Engineer: The target is a pseudouridine synthase RsuA/RluA-like domain-containing protein from Alphaproteobacteria.
Target sequence: MNRKKMAVVEQGGKHAVTHYQTQTAYWSAQGTPIAAKIICQLETGRTHQVRVHMAHKGTALIGDPLYARAARLPSKTPQALAHAVSGLGRQALHAAELGFIHPITGEFLKFSSALPYDLKHLEDLLERHGQT
Starting binder: GPKLKFDLDDEEGLVEAILKVFPNISKEVAKQALAKAKETLNQGIAFVAFTDEKSPDDKKKFLDALEKLDAEQQ

Here is the predicted structure of the unmutated complex.
Amino acid sequence: MNRKKMAVVEQGGKHAVTHYQTQTAYWSAQGTPIAAKIICQLETGRTHQVRVHMAHKGTALIGDPLYARAARLPSKTPQALAHAVSGLGRQALHAAELGFIHPITGEFLKFSSALPYDLKHLEDLLERHGQT
Amino acid sequence: GPKLKFDLDDEEGLVEAILKVFPNISKEVAKQALAKAKETLNQGIAFVAFTDEKSPDDKKKFLDALEKLDAEQQ
């Protein structure tokens, strides 16, 4: 907690908490910012929590139709990257791990899921066109 | 075959994923398990951009290099 960044927003009189850690920041060759890849860990599961928290801290999810109204890539973004962003059709958010208690046996179970193709493609384009 | 998209805001898709792994539980039980999962050990991957196109100093050098890579991985 003290070592990770937290976004805290009140929803319905309760705190909603998202821990986050920037894994990678991507820059143009000219040093202008492009995007960042962020790992999130949720303490709470409020509706749209990550989408709201990222937007509130000044960084909205790429592709988010509700919370990313001012989020834009740089004006000279390579066309392939700009097309991947405009064609995403959803927020760039993926549940990489979900853990839960088996409702009958009580065993703790964890699902893991790799990035789907659309977000993997976005990541590959960021790696190709971005400086880290 | 195509991979499932695990969208944290797609409850029905997540319930379906649970039912694929545990086909012998009811949909209602899967929903209850999901609600608890959202409170326990969830990890997401997000891609963000800054929210100000007018870009005063590249939105303060992208929120001070995402607060210096979140204080150097504290």
């Amino acid at each position: 907690m003290n070592r990770k960044k937290m976004a805290v927003v009140e929803q319905g009189g309760k705190h909603a908490v998202t821990h986050y850690q920037t894994q990678t920041a991507y820059w143009s060759a000219q040093g202008t910012p492009i995007a960042a890849k962020i790992i999130c860990q949720l303490e709470t599961g409020r509706t749209h929590q990550v989408r709201v928290h990222m937007a509130h801290k000044g960084t909205a999810l790429i592709g988010d139709p509700l919370y990313a109204r001012a989020a834009r890539l740089p004006s000279k973004t390579p066309q392939a990257l700009a097309h991947a962003v405009s064609g995403l059709g959803r927020q760039a958010l993926h549940a990489a791990e979900l853990g839960f208690i088996h409702p009958i046996t009580g065993e703790f179970l964890k699902f893991s899921s790799a990035l789907p193709y659309d977000l993997k493609h976005l990541e590959d384009l960021l790696e190709r066109h971005g400086q880290t | 075959g195509p991979k499932l998209k695990f969208d944290l805001d797609d409850e029905e898709g997540l319930v379906e994923a649970i039912l694929k792994v545990f086909p012998n539980i009811s949909k209602e039980v899967a929903k209850q398990a999901l609600a608890k999962a959202k409170e326990t050990l969830n990890q997401g991957i997000a891609f963000v951009a800054f929210t100000d196109e007018k870009s005063p100093d590249d939105k303060k050098k992208f929120l001070d290099a995402l607060e210096k890579l979140d204080a150097e991985q504290q």
The structures and the changes in binding discussed here are computed by a model; none of them has been measured.

Engineer: The starting design is the first baseline. Trial 1 is F22->Y + A65->Y. Does the pair strengthen the binder's hold on the target?

Analyst: F22, in the loop after helix 1, packs on target F100, H102, L109 and F111. A65, in helix 3, makes only slight contact with target W27. The prediction is no real change, so the baseline stays. Y22 keeps all four contacts, probably because tyrosine retains the aromatic ring. Y65 now packs on W27, without a visible gain.

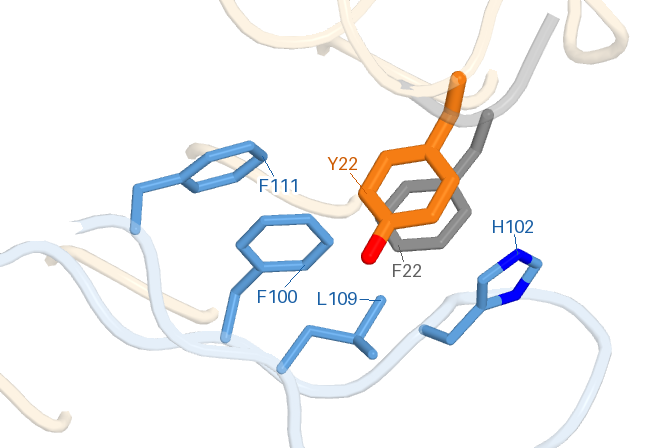
F22->Y beside target F100, H102, L109 and F111, with the old side chain gray, the new one orange and the target blue. The close-ups each come from a single predicted structure, whose polar contacts are dashed; only those that persist from model to model count as bonds in the text.

Engineer: Trial 2 is I18->Y + A46->W. Is this variant expected to bind worse?

Analyst: I18, in helix 1, packs on target F100 and F111. A46, in strand 2, pairs backbone to backbone with target I38. Yes, worse is the prediction, and the baseline stays. The model finds no reliable placement for the variant, so there are no new contacts to read. Tryptophan is far bulkier than alanine and may not fit in the strand, but the two mutations aren't separated.

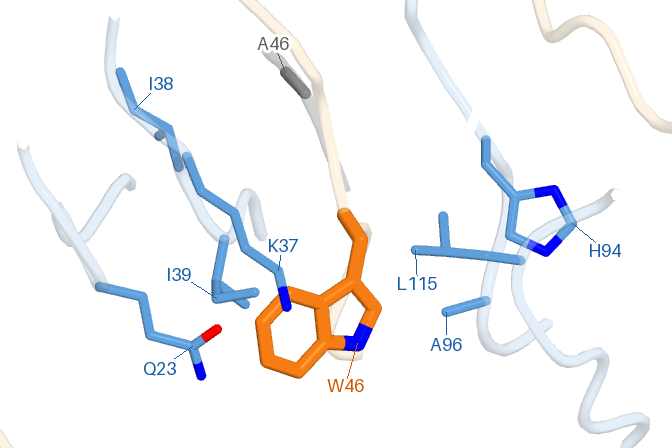
A46->W laid onto the earlier design's pose, near target K37, I38, I39, H94 and L115.

Engineer: Trial 3 combines F6->L + L8->I + E53->Y + F62->Y. Does it hurt or help?

Analyst: Three of these are loop residues: F6 packs on target A95, F111 and S113, L8 on L42, L93 and A95, and E53 forms a salt bridge with R72. F62, in helix 3, packs on W27, P33, A35 and T59. Neither, by the prediction: binding is about level and the baseline stays. L6 keeps only S113 of its packing partners, and I8 swaps L42 for T47. Y53 gives up the salt bridge and packs on P33, while Y62 adds a hydrogen bond to the backbone of A36. Gains and losses may offset each other.

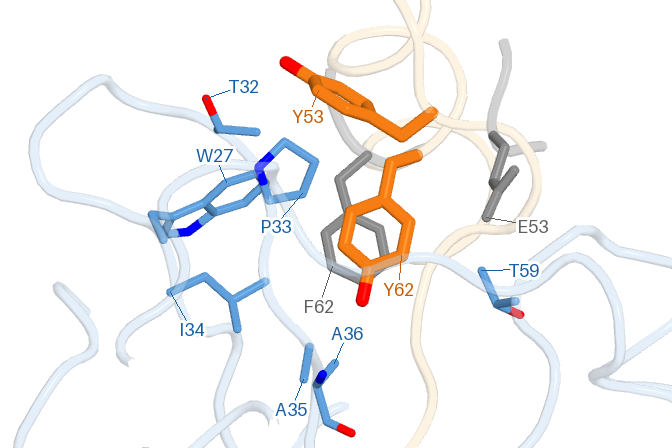
F62->Y and E53->Y near target W27, P33, A35, A36 and T59.

Engineer: Trial 4 is K54->Y alone. Does predicted binding rise?

Analyst: K54 sits in a loop with no steady target contact. No, it's predicted to stay flat, and the baseline stays. Y54 does pack on target P33 and R72 and hydrogen-bonds to the backbone of both. The contacts don't explain why that brings no gain.

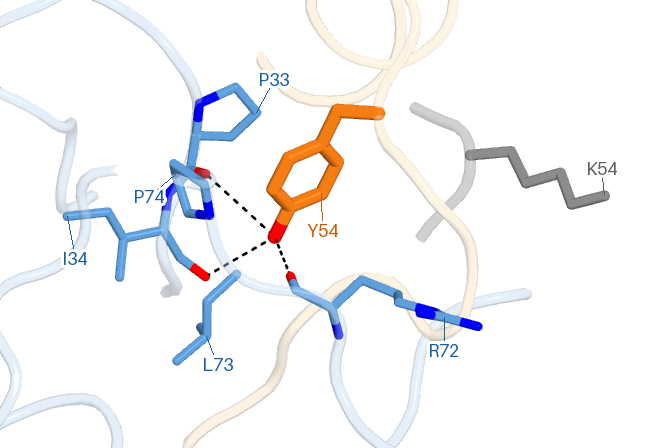
K54->Y near target P33, I34, R72, L73 and P74, with the old binder laid onto the new pose.

Engineer: Trial 5 is V21->I + T51->E. Is binding any stronger?

Analyst: V21, in helix 1, packs on target F111. T51, in a loop, hydrogen-bonds to target G58 through both its backbone and its side chain. The model expects no meaningful difference, so the baseline stays. I21 keeps its contact, as a similar greasy side chain might. E51 loses the G58 bonds and packs on A70 and A71; why that costs nothing is unclear.

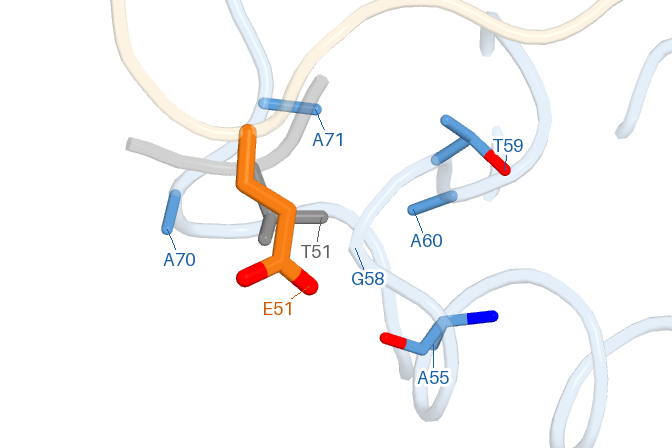
T51->E near target A55, G58, A60, A70 and A71.

Engineer: Trial 6 is A49->L. Should we expect worse binding?

Analyst: A49 is a loop residue whose backbone pairs with target A60. No, better: the model predicts a plain improvement, and this variant becomes the baseline. L49 keeps the pairing and also packs on target I62 and A71. The likely reason is that leucine offers more greasy surface than alanine, though the whole pose shifts as well.

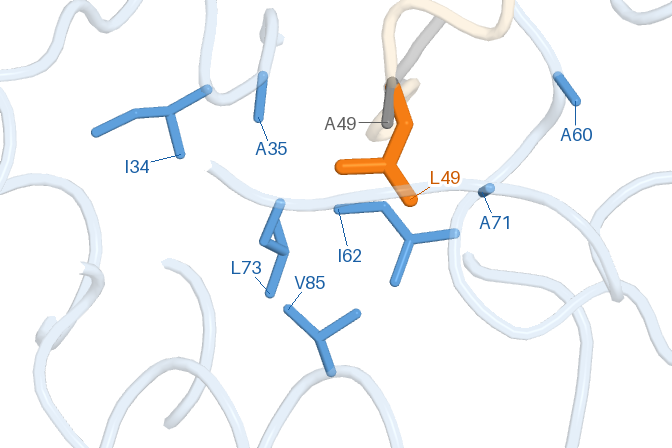
A49->L near target A60, I62, A71 and L73.

Engineer: Trial 7 is L41->N + L49->K on that new baseline. Help or harm?

Analyst: L41, in a loop, packs on target Q41, and L49 has the contacts just described. Neither is predicted; binding is about equal and the baseline stays. N41 makes only faint contacts. K49 still pairs with A60 and packs on I62 and A71, perhaps because lysine's long carbon chain can stand in for leucine.

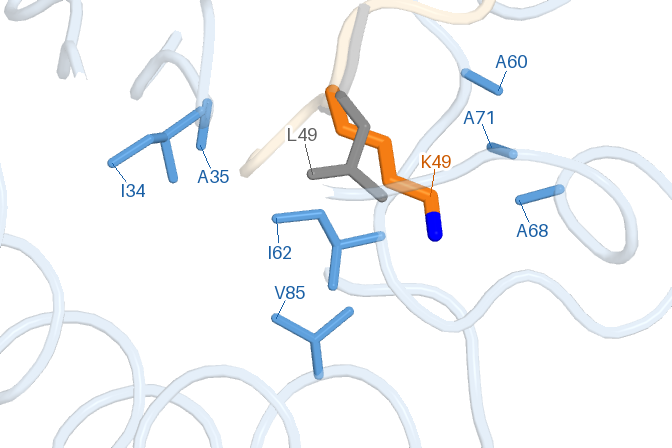
L49->K near target A60, I62, A71 and V85.

Engineer: Trial 8 is F6->I + F47->V. Does binding go up?

Analyst: F6 now packs on target A95, L98 and F111. F47, in strand 2, packs on K37, I62, A92, L115, L122, E123 and L126, and its backbone pairs with I62 and A92. No, the model predicts a large fall, and the baseline stays. It gives no dependable pose. Valine is much smaller than phenylalanine and probably fills that pocket poorly, but F6->I could share the blame.

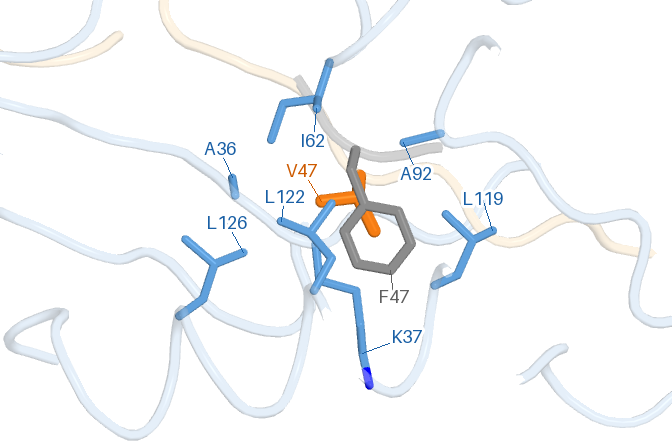
F47->V near target K37, I62, A92, L122 and L126.

Engineer: Trial 9 is L14->I + E39->Y + L49->G + E53->D. Does this set tighten the hold?

Analyst: L14, in helix 1, only grazes target L98. E39, in helix 2, and E53, in a loop, have no steady contact. L49 packs on I62 and A71. No, binding is predicted to be far weaker, and the baseline stays. I14 and Y39 both pack on L98, yet G49 keeps only its backbone pairing, since glycine has no side chain to pack. Binder F22 and A37 also lose target F100. The four mutations can't be ranked.

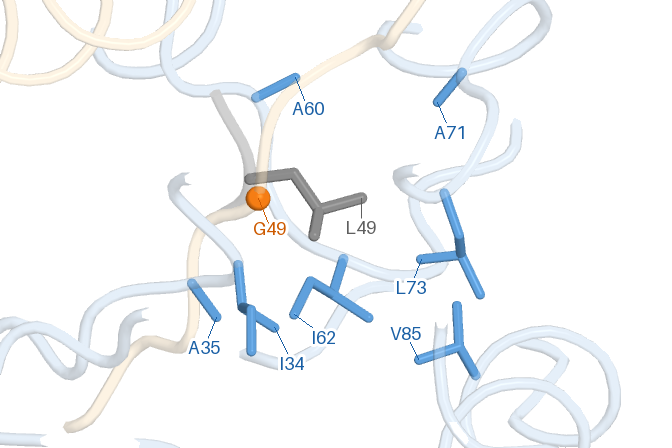
L49->G near target A60, I62, A71 and L73.

Engineer: Trial 10 is K3->V + D9->N + N24->D + L49->K. Is it going to bind worse?

Analyst: K3 in strand 1, and D9 and N24 in loops, have no steady target contact; L49 packs as before. No, better is the prediction, and this is the new baseline. V3 packs on target K110. D24 packs on H102 and hydrogen-bonds to it, a reasonable match of acid and histidine. K49 keeps its contacts and adds a hydrogen bond to the backbone of A71. N9 still touches nothing steadily. Credit belongs to the set, not to any one member.

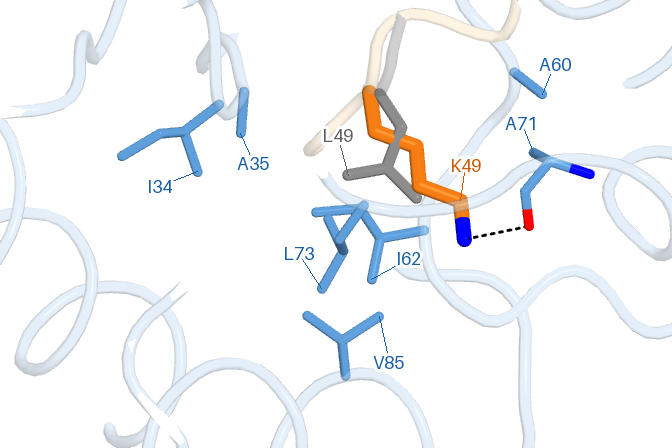
L49->K near target A60, I62, A71 and L73.

Engineer: Trial 11 is L8->I alone. Hurt, help or neither?

Analyst: L8 packs on target A95, A96, E97, L98, F111 and S113. Neither, the model says, so the baseline stays. I8 keeps all six contacts, which fits two greasy side chains of the same size.

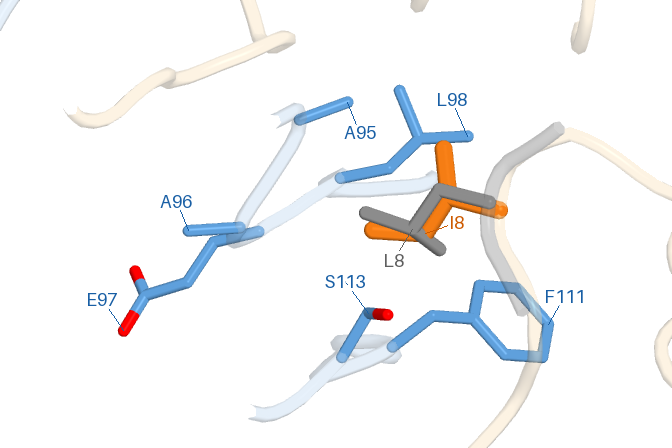
L8->I near target A95, A96, E97, L98, F111 and S113.

Engineer: Trial 12 is K5->M + L14->S. Does binding rise?

Analyst: K5, in strand 1, only brushes target S112, while L14 packs on F111. No, it's predicted to fall, and the baseline stays. M5 does no more than K5 did, and S14 loses its contact, probably because serine is too small and polar to replace leucine. Binder P2, V3 and L4 also lose contacts with target L109 and K110.

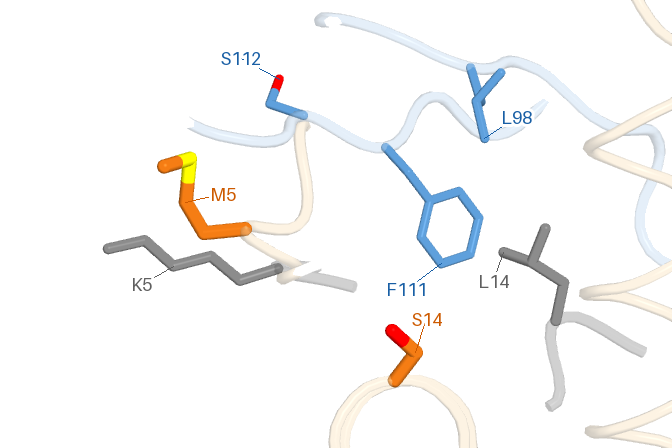
K5->M and L14->S near target L98, F111 and S112.

Engineer: Trial 13 is V3->I + L4->Y. Does this strengthen the hold?

Analyst: V3 packs on target K110. L4, also in strand 1, packs on L109 and F111, and its backbone pairs with K110 and S112. No, binding is predicted to stay about where it was, as does the baseline. Every one of those contacts survives, so this edge seems to accept larger side chains that can still pack.

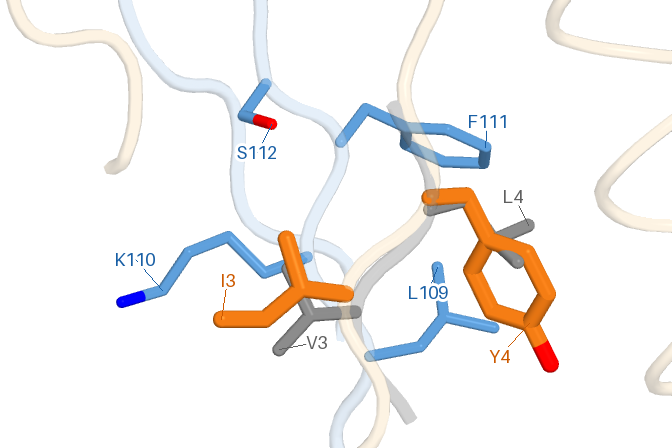
L4->Y and V3->I near target L109, K110, F111 and S112.

Engineer: Trial 14 is A33->V + I45->H + A46->K + E53->I. Worse?

Analyst: A33, in helix 2, packs on target F100 and P103. In strand 2, I45 packs on K37, A96 and L115 and pairs with H94, while A46 pairs with I38. E53 makes only slight contact with A70 and R72. Yes, much worse by the prediction, and the baseline stays. No trustworthy pose emerges. Putting polar histidine where greasy I45 packed is a plausible cause, but not an isolated one.

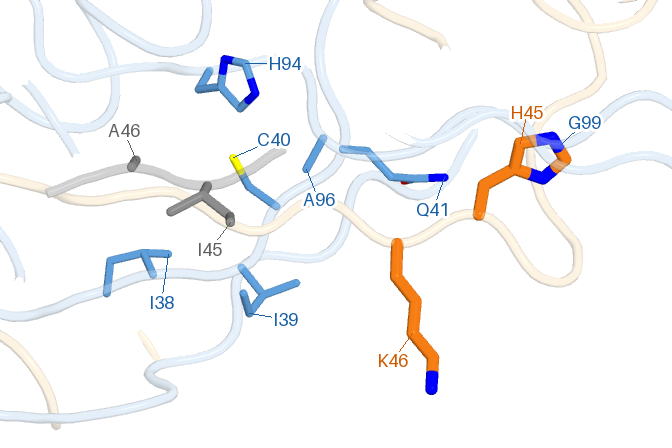
I45->H and A46->K laid onto the earlier design's pose, near target I38, C40, H94 and A96.

Engineer: Trial 15 is F22->Q + K59->Y. Does it help or hurt?

Analyst: F22 packs on target F100, H102, E107 and L109, and K59, in helix 3, packs on W27. It hurts, with a large predicted loss, and the baseline stays. Q22 barely meets T105, likely because glutamine lacks the greasy ring. Y59 keeps W27 and adds P33, so its contacts don't point to the loss, though it was never tested alone.

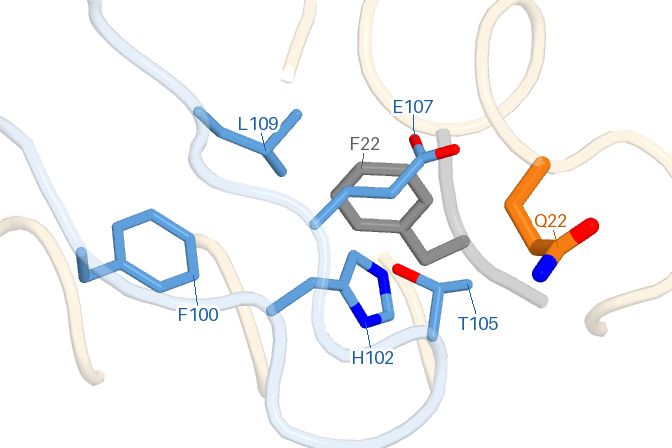
F22->Q near target F100, H102, T105, E107 and L109.

Engineer: Trial 16 is E39->D + T51->I. Does binding increase?

Analyst: E39 has no steady contact. T51 hydrogen-bonds to target G58 through backbone and side chain, and packs on A60 and A71. No, a decrease is predicted, and the baseline stays. I51 packs on more residues, A55 and G58 included, but loses the side-chain hydrogen bond, which isoleucine can't make. D39 comes faintly near target E43, a like charge.

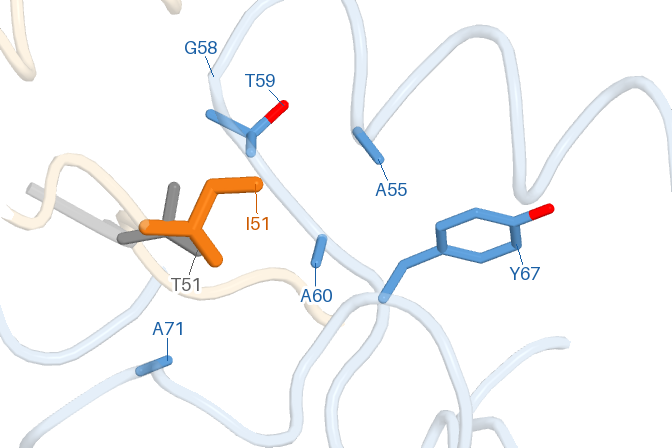
T51->I near target A55, G58, A60, Y67 and A71.

Engineer: Trial 17 is A30->L + T51->K. Any stronger?

Analyst: A30, in helix 2, scarcely meets target F100; T51 is as before. No, binding is predicted to be far weaker, and the baseline stays. L30 packs on F100, and K51 hydrogen-bonds to the backbone of Y67, so the local contacts don't explain the drop. Binder P2 and L4 do lose contacts with target L109 and K110.

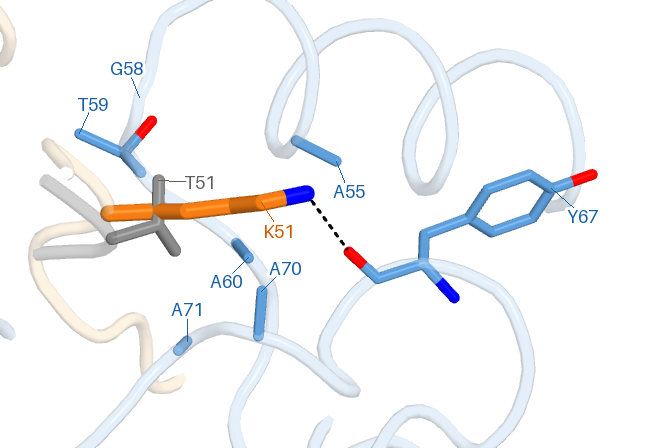
T51->K near target G58, A60, Y67, A70 and A71.

Engineer: Trial 18 is V21->I alone. Is it expected to bind worse?

Analyst: V21 now packs on target L109. No, about equally, so the baseline stays. I21 keeps that contact, as expected for one greasy side chain replacing another.

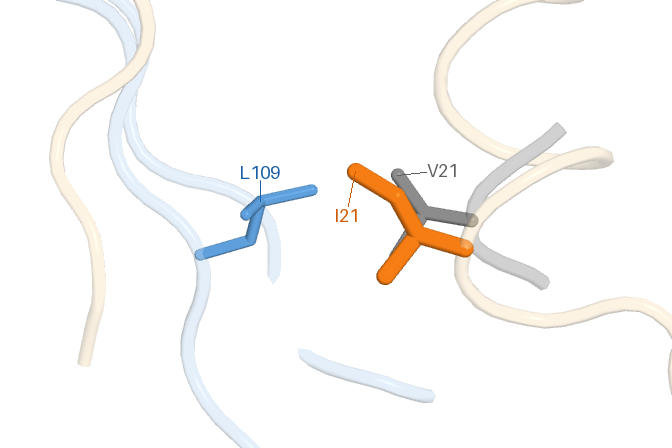
V21->I near target L109.

Engineer: Trial 19 is F6->Q + L41->N. Helpful or harmful?

Analyst: F6 packs on target F111 and pairs with the backbone of S112. L41 pairs with the backbone of G99 and packs on G99 and I101. Helpful: the model predicts better binding, and this becomes the baseline. Q6 keeps both contacts, and N41 keeps G99 but loses I101. Elsewhere, K49 reaches R72 and L14 reaches L98. These small shifts don't clearly explain the gain, and the pair isn't separated.

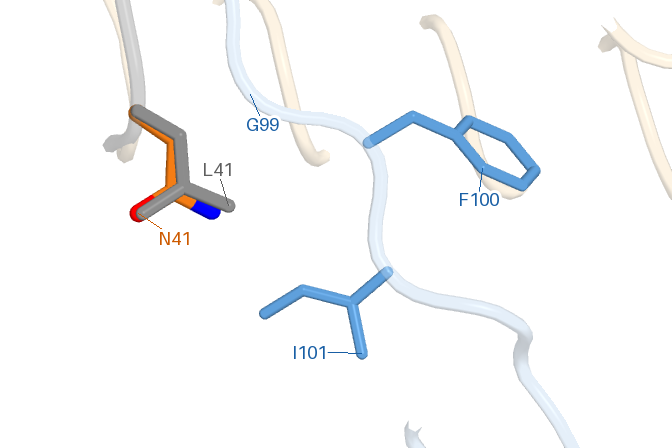
L41->N near target G99, F100 and I101.

Engineer: Which design is best overall?

Analyst: The trial 19 variant, predicted to bind far better than the starting design.
Final sequence: GPVLKQDLNDEEGLVEAILKVFPDISKEVAKQALAKAKETNNQGIAFVKFTDEKSPDDKKKFLDALEKLDAEQQ

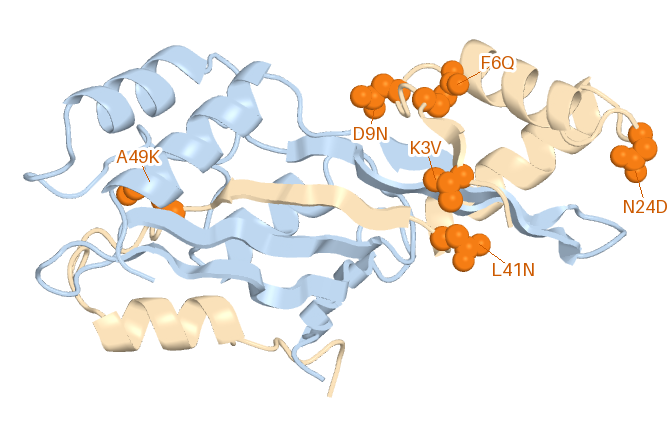
The whole final complex, target pale blue and binder pale orange, with side chains that differ from the start as orange spheres.

Engineer: What does this target want from a binder?

Analyst: The predictions favor a greasy, well-paired strand 2. I45, A46, V48 and their neighbours pair with target strand residues, and F47 fills a pocket lined by A92, L115, L122 and L126. Every set that altered I45, A46 or F47 lost, so keep a large aromatic at 47, a greasy residue at 45 and a small one at 46, although none was tested alone.

Position 22 appears to want an aromatic ring: tyrosine was tolerated, while glutamine came with a large loss. Position 14 looks best as leucine. Positions 8 and 21 need something greasy, and there leucine or valine trades freely with isoleucine.

Position 49 wants a long side chain. Leucine beat alanine on its own, lysine serves as well, and glycine appeared in a losing set. At 51, threonine is the safe choice: glutamate was neutral, while isoleucine and lysine came with losses. Aspartate at 24, facing target H102, and polar residues at 6 and 41 arrived in winning sets, so their own shares are unknown.

Avoid trimming or adding polarity where the binder packs on greasy target residues. And don't count contacts as proof: K54->Y gained several and was predicted to gain nothing in binding.